# An antibody Fv against a Kribbella DUF2218 protein

The site on this DUF2218 domain-containing protein from Kribbella poses a mixed chemical problem. Its helices present arginines and histidines beside aliphatic side chains, while an adjoining glycine-rich loop offers mostly backbone. A binder has to accommodate charge, nonpolar surface and exposed peptide groups close together.

Target sequence: MPALEAHVETPRADRYRSQLTSHLSHGPGGLQVVSESADELVVDLGTATWTIRSTPDHLILHLEADDPGALEQQSTRVAHRVEQLGRRDSLAVVWAAVG

Starting Fv: VH: EVQLQQSGTVLARPGASVKMSCKASGYTFNDYDMHWVKQRPGQGLEWIGTIWVDFGLPSYNQKFKGKAKLTAVTSASTAYMEVSSLTNEDSAVYYCTRSDFVTPYGMEYWGQGTSVTVSS VL: DVLMTQTPLSLPVSLGDQASISCRSSQSLVDSNGDTYLEWYLQKPGQSPKLLIYKESDRASGVPDRFSGSGSGTDFTLKISRVEAEDLGVYYCFQSKTTATFGGGTKLEIK

Folding the sequences together gives this model.
């Protein structure tokens, strides 16, 4: 299954994951949460599955989809949302293929 | 200046459908989510649903599943709501309003409302 | 579903009085990060709703400091320290922790 992963360096990774969890699973337009734990959130985007993990110094974003076109489209949208949230820290999402 | 411009008043017959629009300006459309709210005459506010416009993913109040359909055309900075199988209980003012993804609390900007009247 | 109960339904006050409006949720509105998903809106006659308070107690841009919000997970209060004529209208509380729900509204009447 095609997949992309990004490791976003930040000393506030846990804080960003918590903010994403709050935005994605709570608010009026909450998305379908597949699973949630202390350091991981898995979200169904319809055409892709988005996994968000945190370590002390990295926010780890994983996307997988059956369709390579859907994967590319969703990776752009996910990167935009994460960079928007992390603008103050100049977060940058750089995707790498995983196999 | 942030503006949400809604489509005009609709007079409809029972059993028909209506599709109304909410055109956004003054901001980057994909940075915000769009919500829809119903208010019948002399009554309170009722949340219908929300669409993540960049993902095209709607979420609905259970009461409105199958009644309302939320879509968006990002190239036109426009969100749409279609209300189907109209009855007198669908006669209402319908508002669109946005929320900030970065600060997800608070719907600060509202459209002017679209009035729908269903009569035979 | 989260139920939101507002009291009173109607609140007559004189100009300059303090006003207090209550809202109760059937479930806690506090998430695991300590954020409270409670907002207050004012709808003046003939107008769209306007955001007053978000996150239980934070005033929206341009909202006078005579408006203050407070609460405890399930019990919330909006206070207006000195009611002015422009404050006339219907006040709604709103939760967005589990989908979304408006309260039934409280009509502030200047009298």
């Amino acid at each position: 299954m095609p997949a992309l992963e990004a490791h976003v360096e930040t000393p506030r990774a846990d804080r960003y994951r918590s903010q994403l969890t709050s935005h994605l699973s709570h608010g009026p337009g909450g998305l379908q949460v597949v699973s949630e734990s202390a350091d991981e959130l898995v979200v169904d985007l319809g055409t892709a599955t988005w996994t968000i993990r945190s370590t002390p110094d990295h926010l780890i974003l994983h996307l997988e989809a059956d369709d390579p076109g859907a994967l590319e489209q969703q990776s752009t949208r996910v990167a935009h949302r994460v960079e928007q949230l992390g603008r103050r820290d100049s977060l940058a999402v750089v995707w790498a293929a995983v196999g | 200046e942030v503006q949400l411009q809604q489509s005009g008043t609709v007079l409809a017959r029972p059993g028909a459908s209506v599709k109304m629009s909410c055109k956004a300006s003054g901001y980057t459309f994909n940075d915000y989510d769009m919500h829809w709210v119903k208010q019948r005459p002399g009554q309170g506010l009722e949340w219908i649903g929300t669409i993540w416009v960049d993902f095209g993913l709607p979420s609905y109040n259970q009461k409105f599943k199958g009644k309302a359909k939320l879509t968006a055309v990002t190239s036109a900075s426009t969100a749409y709501m279609e209300v189907s199988s109209l009855t007198n209980e669908d006669s209402a003012v319908y508002y669109c309003t946005r929320s900030d993804f970065v600060t997800p609390y608070g719907m600060e900007y509202w459209g002017q409302g679209t009035s729908v009247t269903v009569s035979s | 579903d989260v139920l939101m109960t507002q009291t009173p339904l109607s609140l007559p006050v004189s100009l300059g009085d303090q006003a207090s409006i209550s809202c109760r949720s059937s479930q806690s509105l506090v998430d695991s990060n300590g954020d409270t998903y409670l907002e207050w809106y004012l709808q003046k006659p003939g107008q769209s709703p306007k955001l007053l308070i978000y996150k239980e107690s934070d005033r929206a841009s341009g909202v006078p400091d005579r408006f203050s919000g407070s609460g405890s997970g399930t019990d919330f209060t909006l206070k207006i320290s000195r009611v002015e004529a422009e404050d006339l209208g219907v006040y709604y509380c709103f939760q967005s922790k589990t989908t979304a729900t408006f309260g039934g509204g409280t009509k502030l009447e200047i009298k």

All structures and binding changes here are computational predictions, unconfirmed by measurement. Heavy- and light-chain residues carry the prefixes H: and L:, target residues carry none, and numbering is sequential along each chain. Each mutant is built on and compared with the template, the best design so far.

## The CDR3 loops and CDR-H1

The first mutant changes H:Phe101 to Tyr in CDR-H3, where the phenyl ring lies against His23 and Arg81 and the backbone hydrogen-bonds to His23. Computed binding goes down, and the template is unchanged. Tyrosine keeps the backbone bond and adds a hydrogen bond to Arg81, but stops packing against His23. Accommodating the hydroxyl may pull the ring out of position.

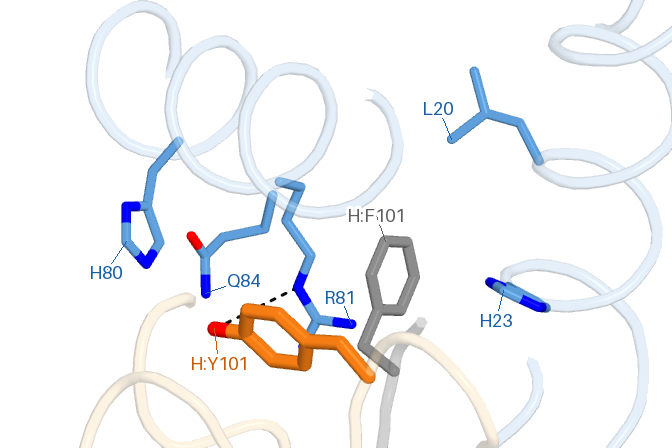
H:Phe101 to Tyr near His23 and Arg81, with the old side chain gray, the new one orange and target residues blue. Here and below, any dashes link polar atoms that lie close in one sampled model; some don't hold up in repeat predictions, and the text doesn't count them.

In CDR-L3, the replacement is L:Lys97 to Tyr, at a position that only grazes Ser25 and His26. It is predicted to strengthen binding and enters the template. Tyrosine packs against His26 and forms a backbone hydrogen bond with it. An aromatic ring probably offers the imidazole a better surface than a flexible, charged chain does.

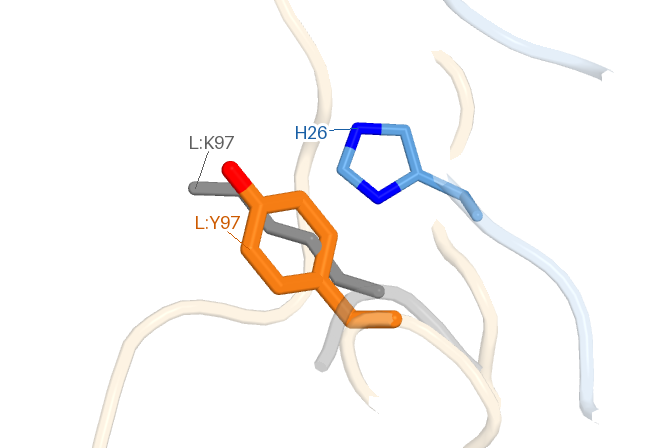
L:Lys97 to Tyr beside His26.

H:Asp33 to Glu lengthens a CDR-H1 acid that forms a salt bridge with Arg81. The mutant is expected to be a stronger binder and becomes the template. The bridge persists, and nearby H:Asp31 gains packing against His80 and a backbone hydrogen bond to Arg81. The extra methylene may let the charges pair while the loop settles more comfortably.

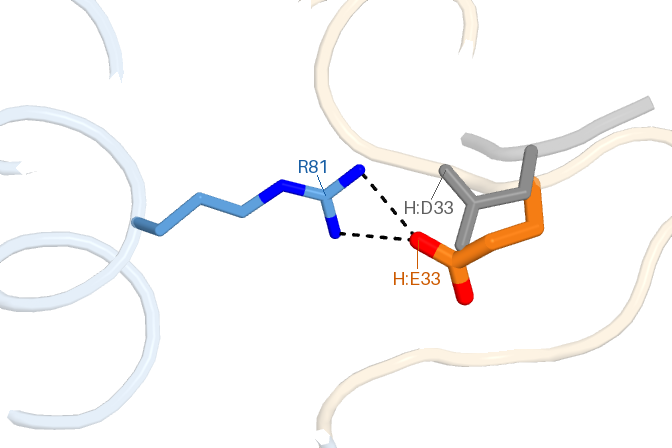
H:Asp33 to Glu with Arg81.

## CDR-H2 and the light-chain contacts

H:Phe55 to Leu alters a CDR-H2 residue nestled among Leu31, Leu45, Arg77, Val78 and Arg81. Computed binding falls sharply, so phenylalanine stays. Leucine contacts only Arg77, through packing and a backbone hydrogen bond. Hydrophobicity alone seems insufficient here, where a broad ring can span both the aliphatic residues and the arginine stems.

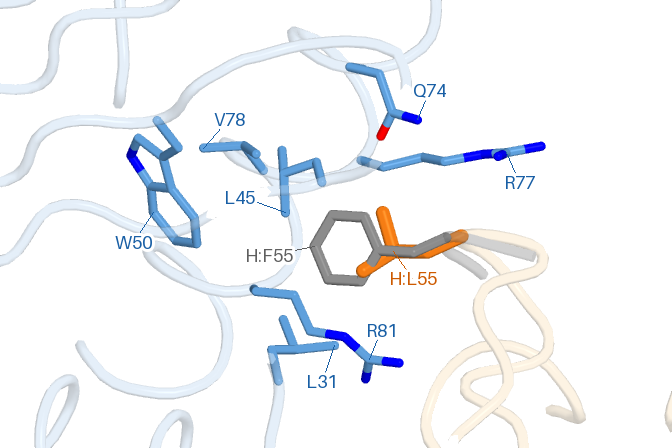
H:Phe55 to Leu among Leu31, Leu45, Arg77, Val78 and Arg81.

L:Tyr37 to Phe removes the hydroxyl from a CDR-L1 residue that hydrogen-bonds to Ser22 and rests on His26. This is predicted to be tolerated, with no gain to carry forward. The ring still meets His26, although both this position and L:Asp31 lose their hydrogen bonds to Ser22, and L:Ser32 gains one to Glu36. The Ser22 bonds may be worth little, or the new bond may compensate.

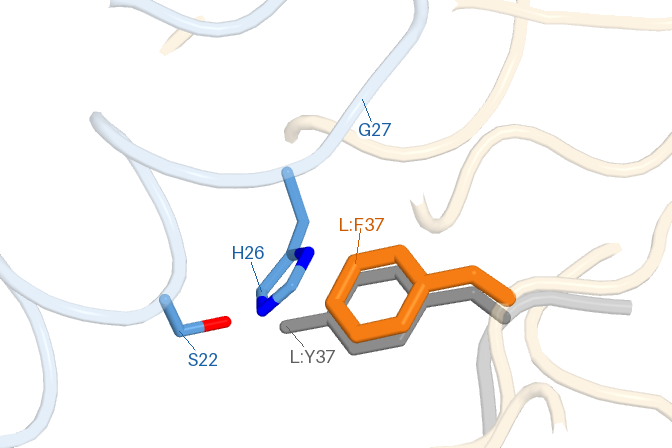
L:Tyr37 to Phe near Ser22 and His26.

Back in CDR-H2, H:Trp52 to Ile replaces an indole that touches Leu24, Leu31 and Arg81 and hydrogen-bonds to the Gly29 backbone. The mutant is predicted to bind far more weakly and is set aside. Isoleucine reaches only Leu31, and the salt bridge from H:Glu33 to Arg81 also disappears. Tryptophan probably both fills this space and holds the arginine where the acid can reach it.

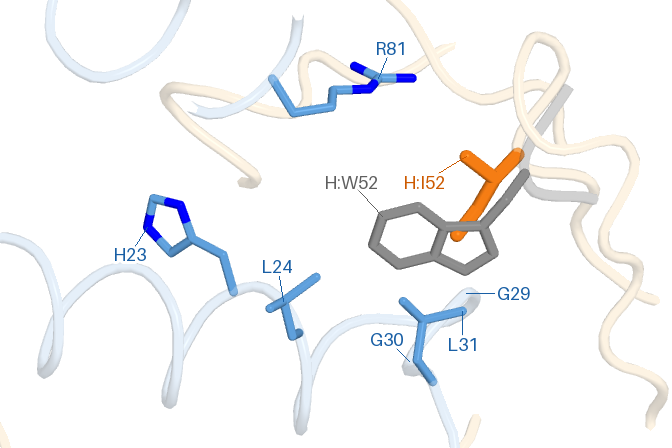
H:Trp52 to Ile with Leu24, Gly29, Leu31 and Arg81.

L:Ser96 to Thr adds a methyl group to a CDR-L3 residue that lies against Gly27 and Pro28, with a backbone-to-backbone hydrogen bond to Gly27. Computed binding is essentially unchanged, and the template keeps serine. Threonine makes the same contacts, which suggests that the main chain does much of the work here.

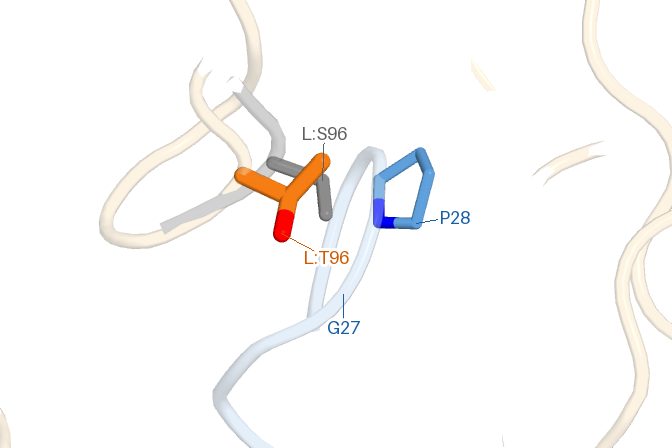
L:Ser96 to Thr beside Gly27 and Pro28.

## CDR-H3 and accompanying positions

One mutant combines H:Phe101 to Ile with L:Thr99 to Gly. In the template, the phenylalanine contacts His23, Leu24, Arg81 and Gln84, while the CDR-L3 threonine only brushes Gly27, Pro28 and Gly29. The pair is predicted to be severely damaging and is dropped. Isoleucine retains only Arg81, losing even the backbone bond to His23, and glycine remains marginal. Loss of the ring is a plausible cause, but the two effects cannot be separated.

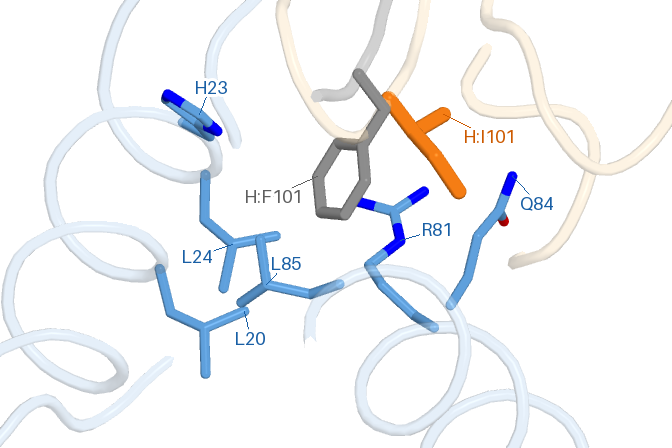
H:Phe101 to Ile near His23, Leu24, Arg81 and Gln84.

H:Thr103 to Ser trims a CDR-H3 residue with no lasting target contact. The replacement is predicted to be advantageous and joins the template. Serine itself scarcely reaches His23, but neighbouring H:Val102 gains a backbone hydrogen bond to that histidine. Direct contacts do not explain the result; removing the branch may let the loop adjust.

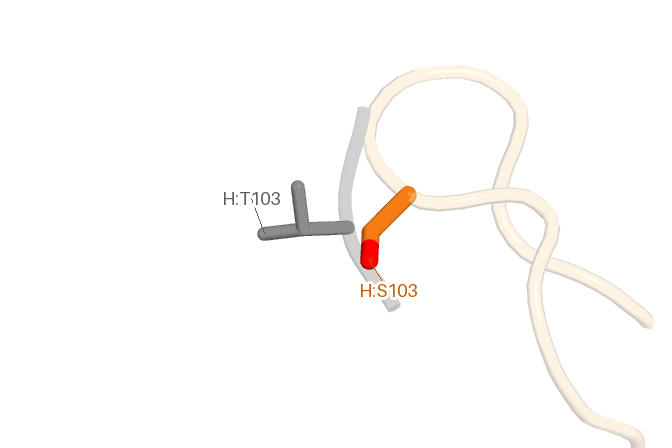
H:Thr103 to Ser, with no target residue close enough to be drawn.

H:Val102 to Tyr comes together with L:Thr99 to Leu. The valine packs against Gln84 and bonds to His23 through its backbone, while the threonine now makes a backbone-to-backbone hydrogen bond with Gly29. This mutant is expected to be a much weaker binder, and the template stands. Tyrosine spreads across Arg81, Gln84 and Leu85, but both backbone bonds vanish, as does the hold of H:Asp31 on Gln84. Added bulk may displace the loops, though neither replacement can be blamed individually.

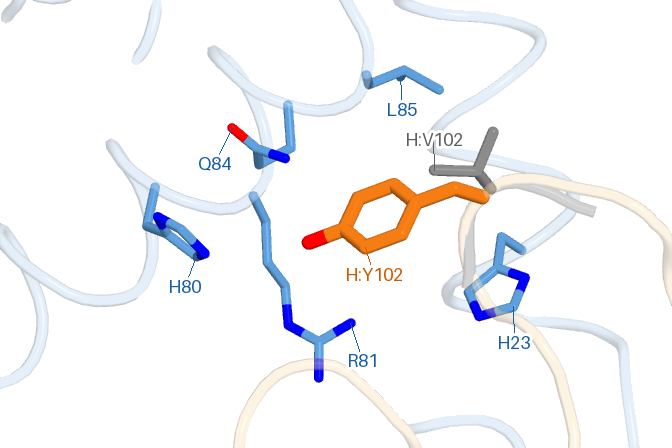
H:Val102 to Tyr with His23, Arg81, Gln84 and Leu85.

Another pairing is H:Leu57 to Val with H:Tyr105 to Gln. The CDR-H2 leucine touches Leu31 and Leu45, and the CDR-H3 tyrosine hydrogen-bonds to His23. Computed binding goes up, and both replacements enter the template. Valine keeps both leucine contacts, glutamine has no persistent partner on the target, and H:Phe55 gains a backbone hydrogen bond to Gln74. The smaller side chain may let CDR-H2 sit closer, but the credit belongs to the pair.

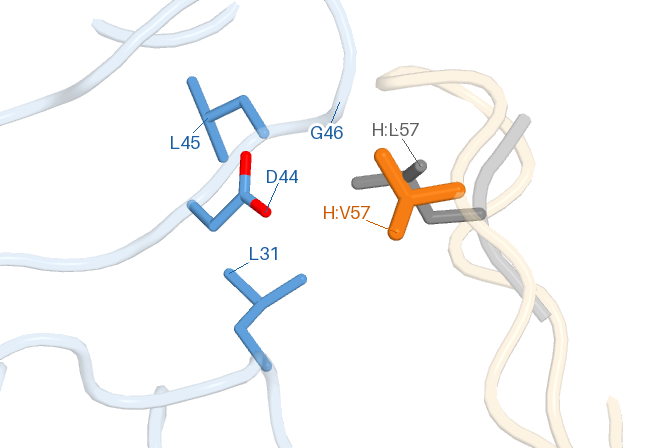
H:Leu57 to Val beside Leu31 and Leu45.

H:Phe101 to Tyr returns on this template, where the ring contacts His23, Leu24 and Arg81. It is predicted to weaken binding, and phenylalanine is retained. This time tyrosine keeps His23 and Arg81 but loses Leu24. In both backgrounds the hydroxyl costs a packing contact, suggesting that an unsubstituted ring fits better.

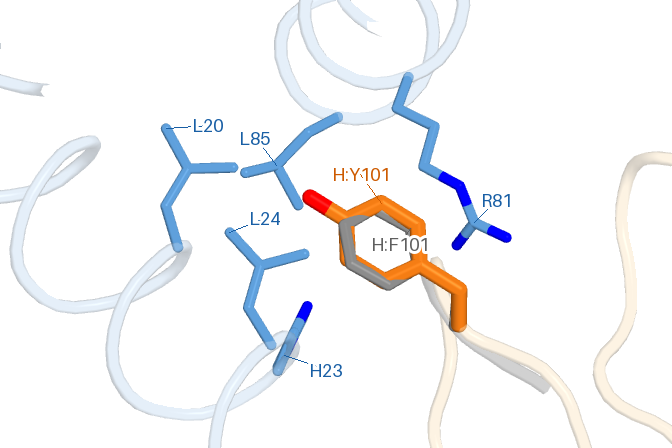
H:Phe101 to Tyr near His23, Leu24 and Arg81.

## Around His23 and the glycine-rich loop

H:Ser59 to Ala removes a hydroxyl from a CDR-H2 residue resting on Gly29. Predicted binding stays about level, so the template does not change. Alanine makes the same contact, implying that a small side chain suffices with or without the polar group.

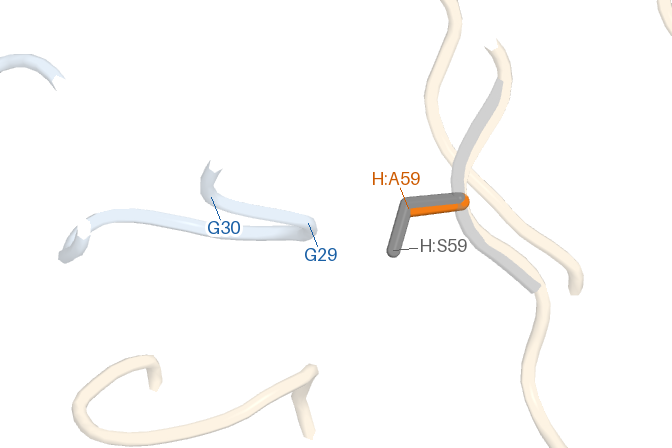
H:Ser59 to Ala beside Gly29 and Gly30.

H:Val102 to Gly strips away a side chain that packs against Gln84. The mutant is predicted to bind more weakly and is not kept. Glycine only skims His23, and adjacent H:Phe101 shifts toward Gln84, giving up Leu24, Arg81 and its backbone bond to His23. Valine probably helps by bracing the loop that positions the ring.

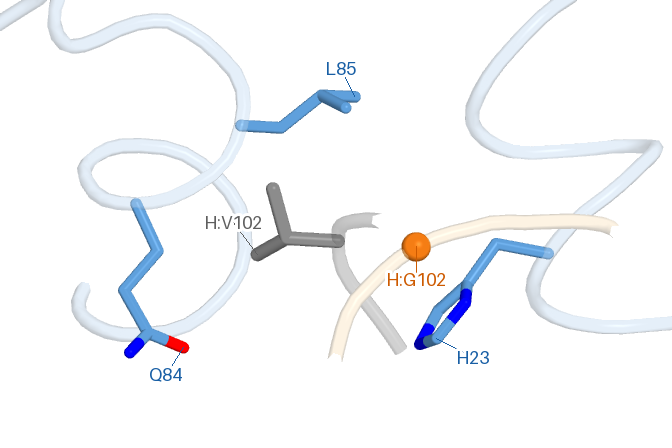
H:Val102 to Gly near His23, Gln84 and Leu85.

L:Tyr97 to Phe changes the residue that packs against His26 and bonds to it through the backbone. The replacement is predicted to be neutral, and tyrosine remains. Both contacts survive, so the earlier gain over lysine seems not to depend on the hydroxyl.

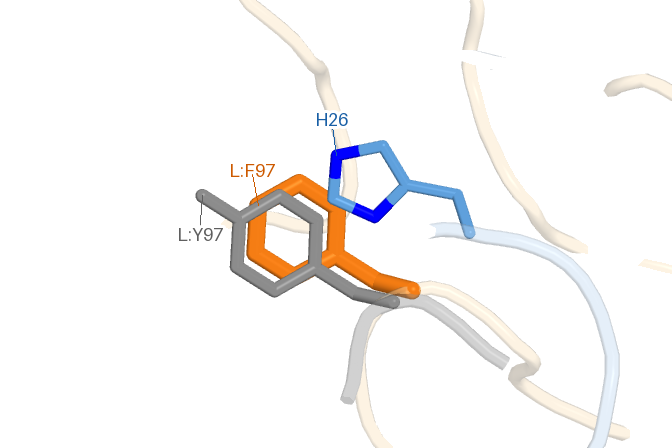
L:Tyr97 to Phe beside His26.

## The assembled interface

The best design carries H:Asp33 to Glu, H:Leu57 to Val, H:Thr103 to Ser, H:Tyr105 to Gln and L:Lys97 to Tyr. It is predicted to bind much more tightly than the starting Fv, and its interface is modelled with confidence.

Final Fv: VH: EVQLQQSGTVLARPGASVKMSCKASGYTFNDYEMHWVKQRPGQGLEWIGTIWVDFGVPSYNQKFKGKAKLTAVTSASTAYMEVSSLTNEDSAVYYCTRSDFVSPQGMEYWGQGTSVTVSS VL: DVLMTQTPLSLPVSLGDQASISCRSSQSLVDSNGDTYLEWYLQKPGQSPKLLIYKESDRASGVPDRFSGSGSGTDFTLKISRVEAEDLGVYYCFQSYTTATFGGGTKLEIK

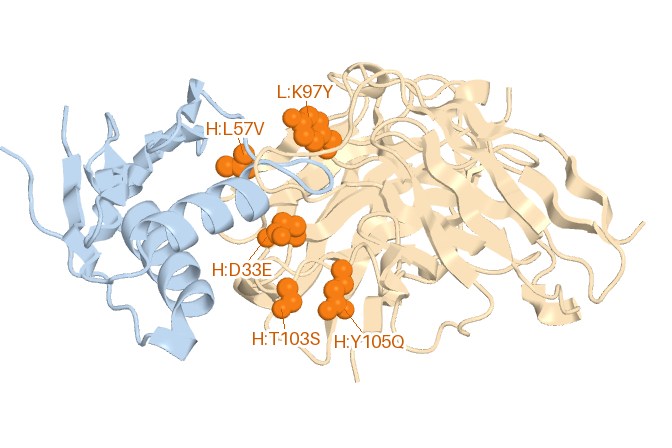
The whole final complex, with the target pale blue, the binder pale orange and side chains that differ from the start as orange spheres.

## What this target wants

The predictions favor an aromatic core around Arg81. H:Trp52 covers Leu24 and Leu31, H:Phe55 spans Leu31, Leu45, Arg77 and Val78, and H:Phe101 meets His23 and Leu24, with each ring also touching the arginine. H:Glu33 and H:Asp54 supply the countercharge, and glutamate is preferred to aspartate at H:33.

On the light chain, the models favor rings against His26 at L:37 and L:97, where tyrosine and phenylalanine serve about equally. The Gly27 to Gly29 stretch is met by backbone hydrogen bonds from L:96 and L:99 and by small side chains at L:96 and H:59. In CDR-H3, valine suits H:102 and serine suits H:103, while H:Val57 and H:Gln105 are supported only as a pair.

The predictions argue against smaller aliphatic residues in place of H:Trp52 or H:Phe55, tyrosine at H:101 and glycine at H:102. Isoleucine at H:101 and tyrosine at H:102 are also suspect, although each appears only alongside a change at L:99.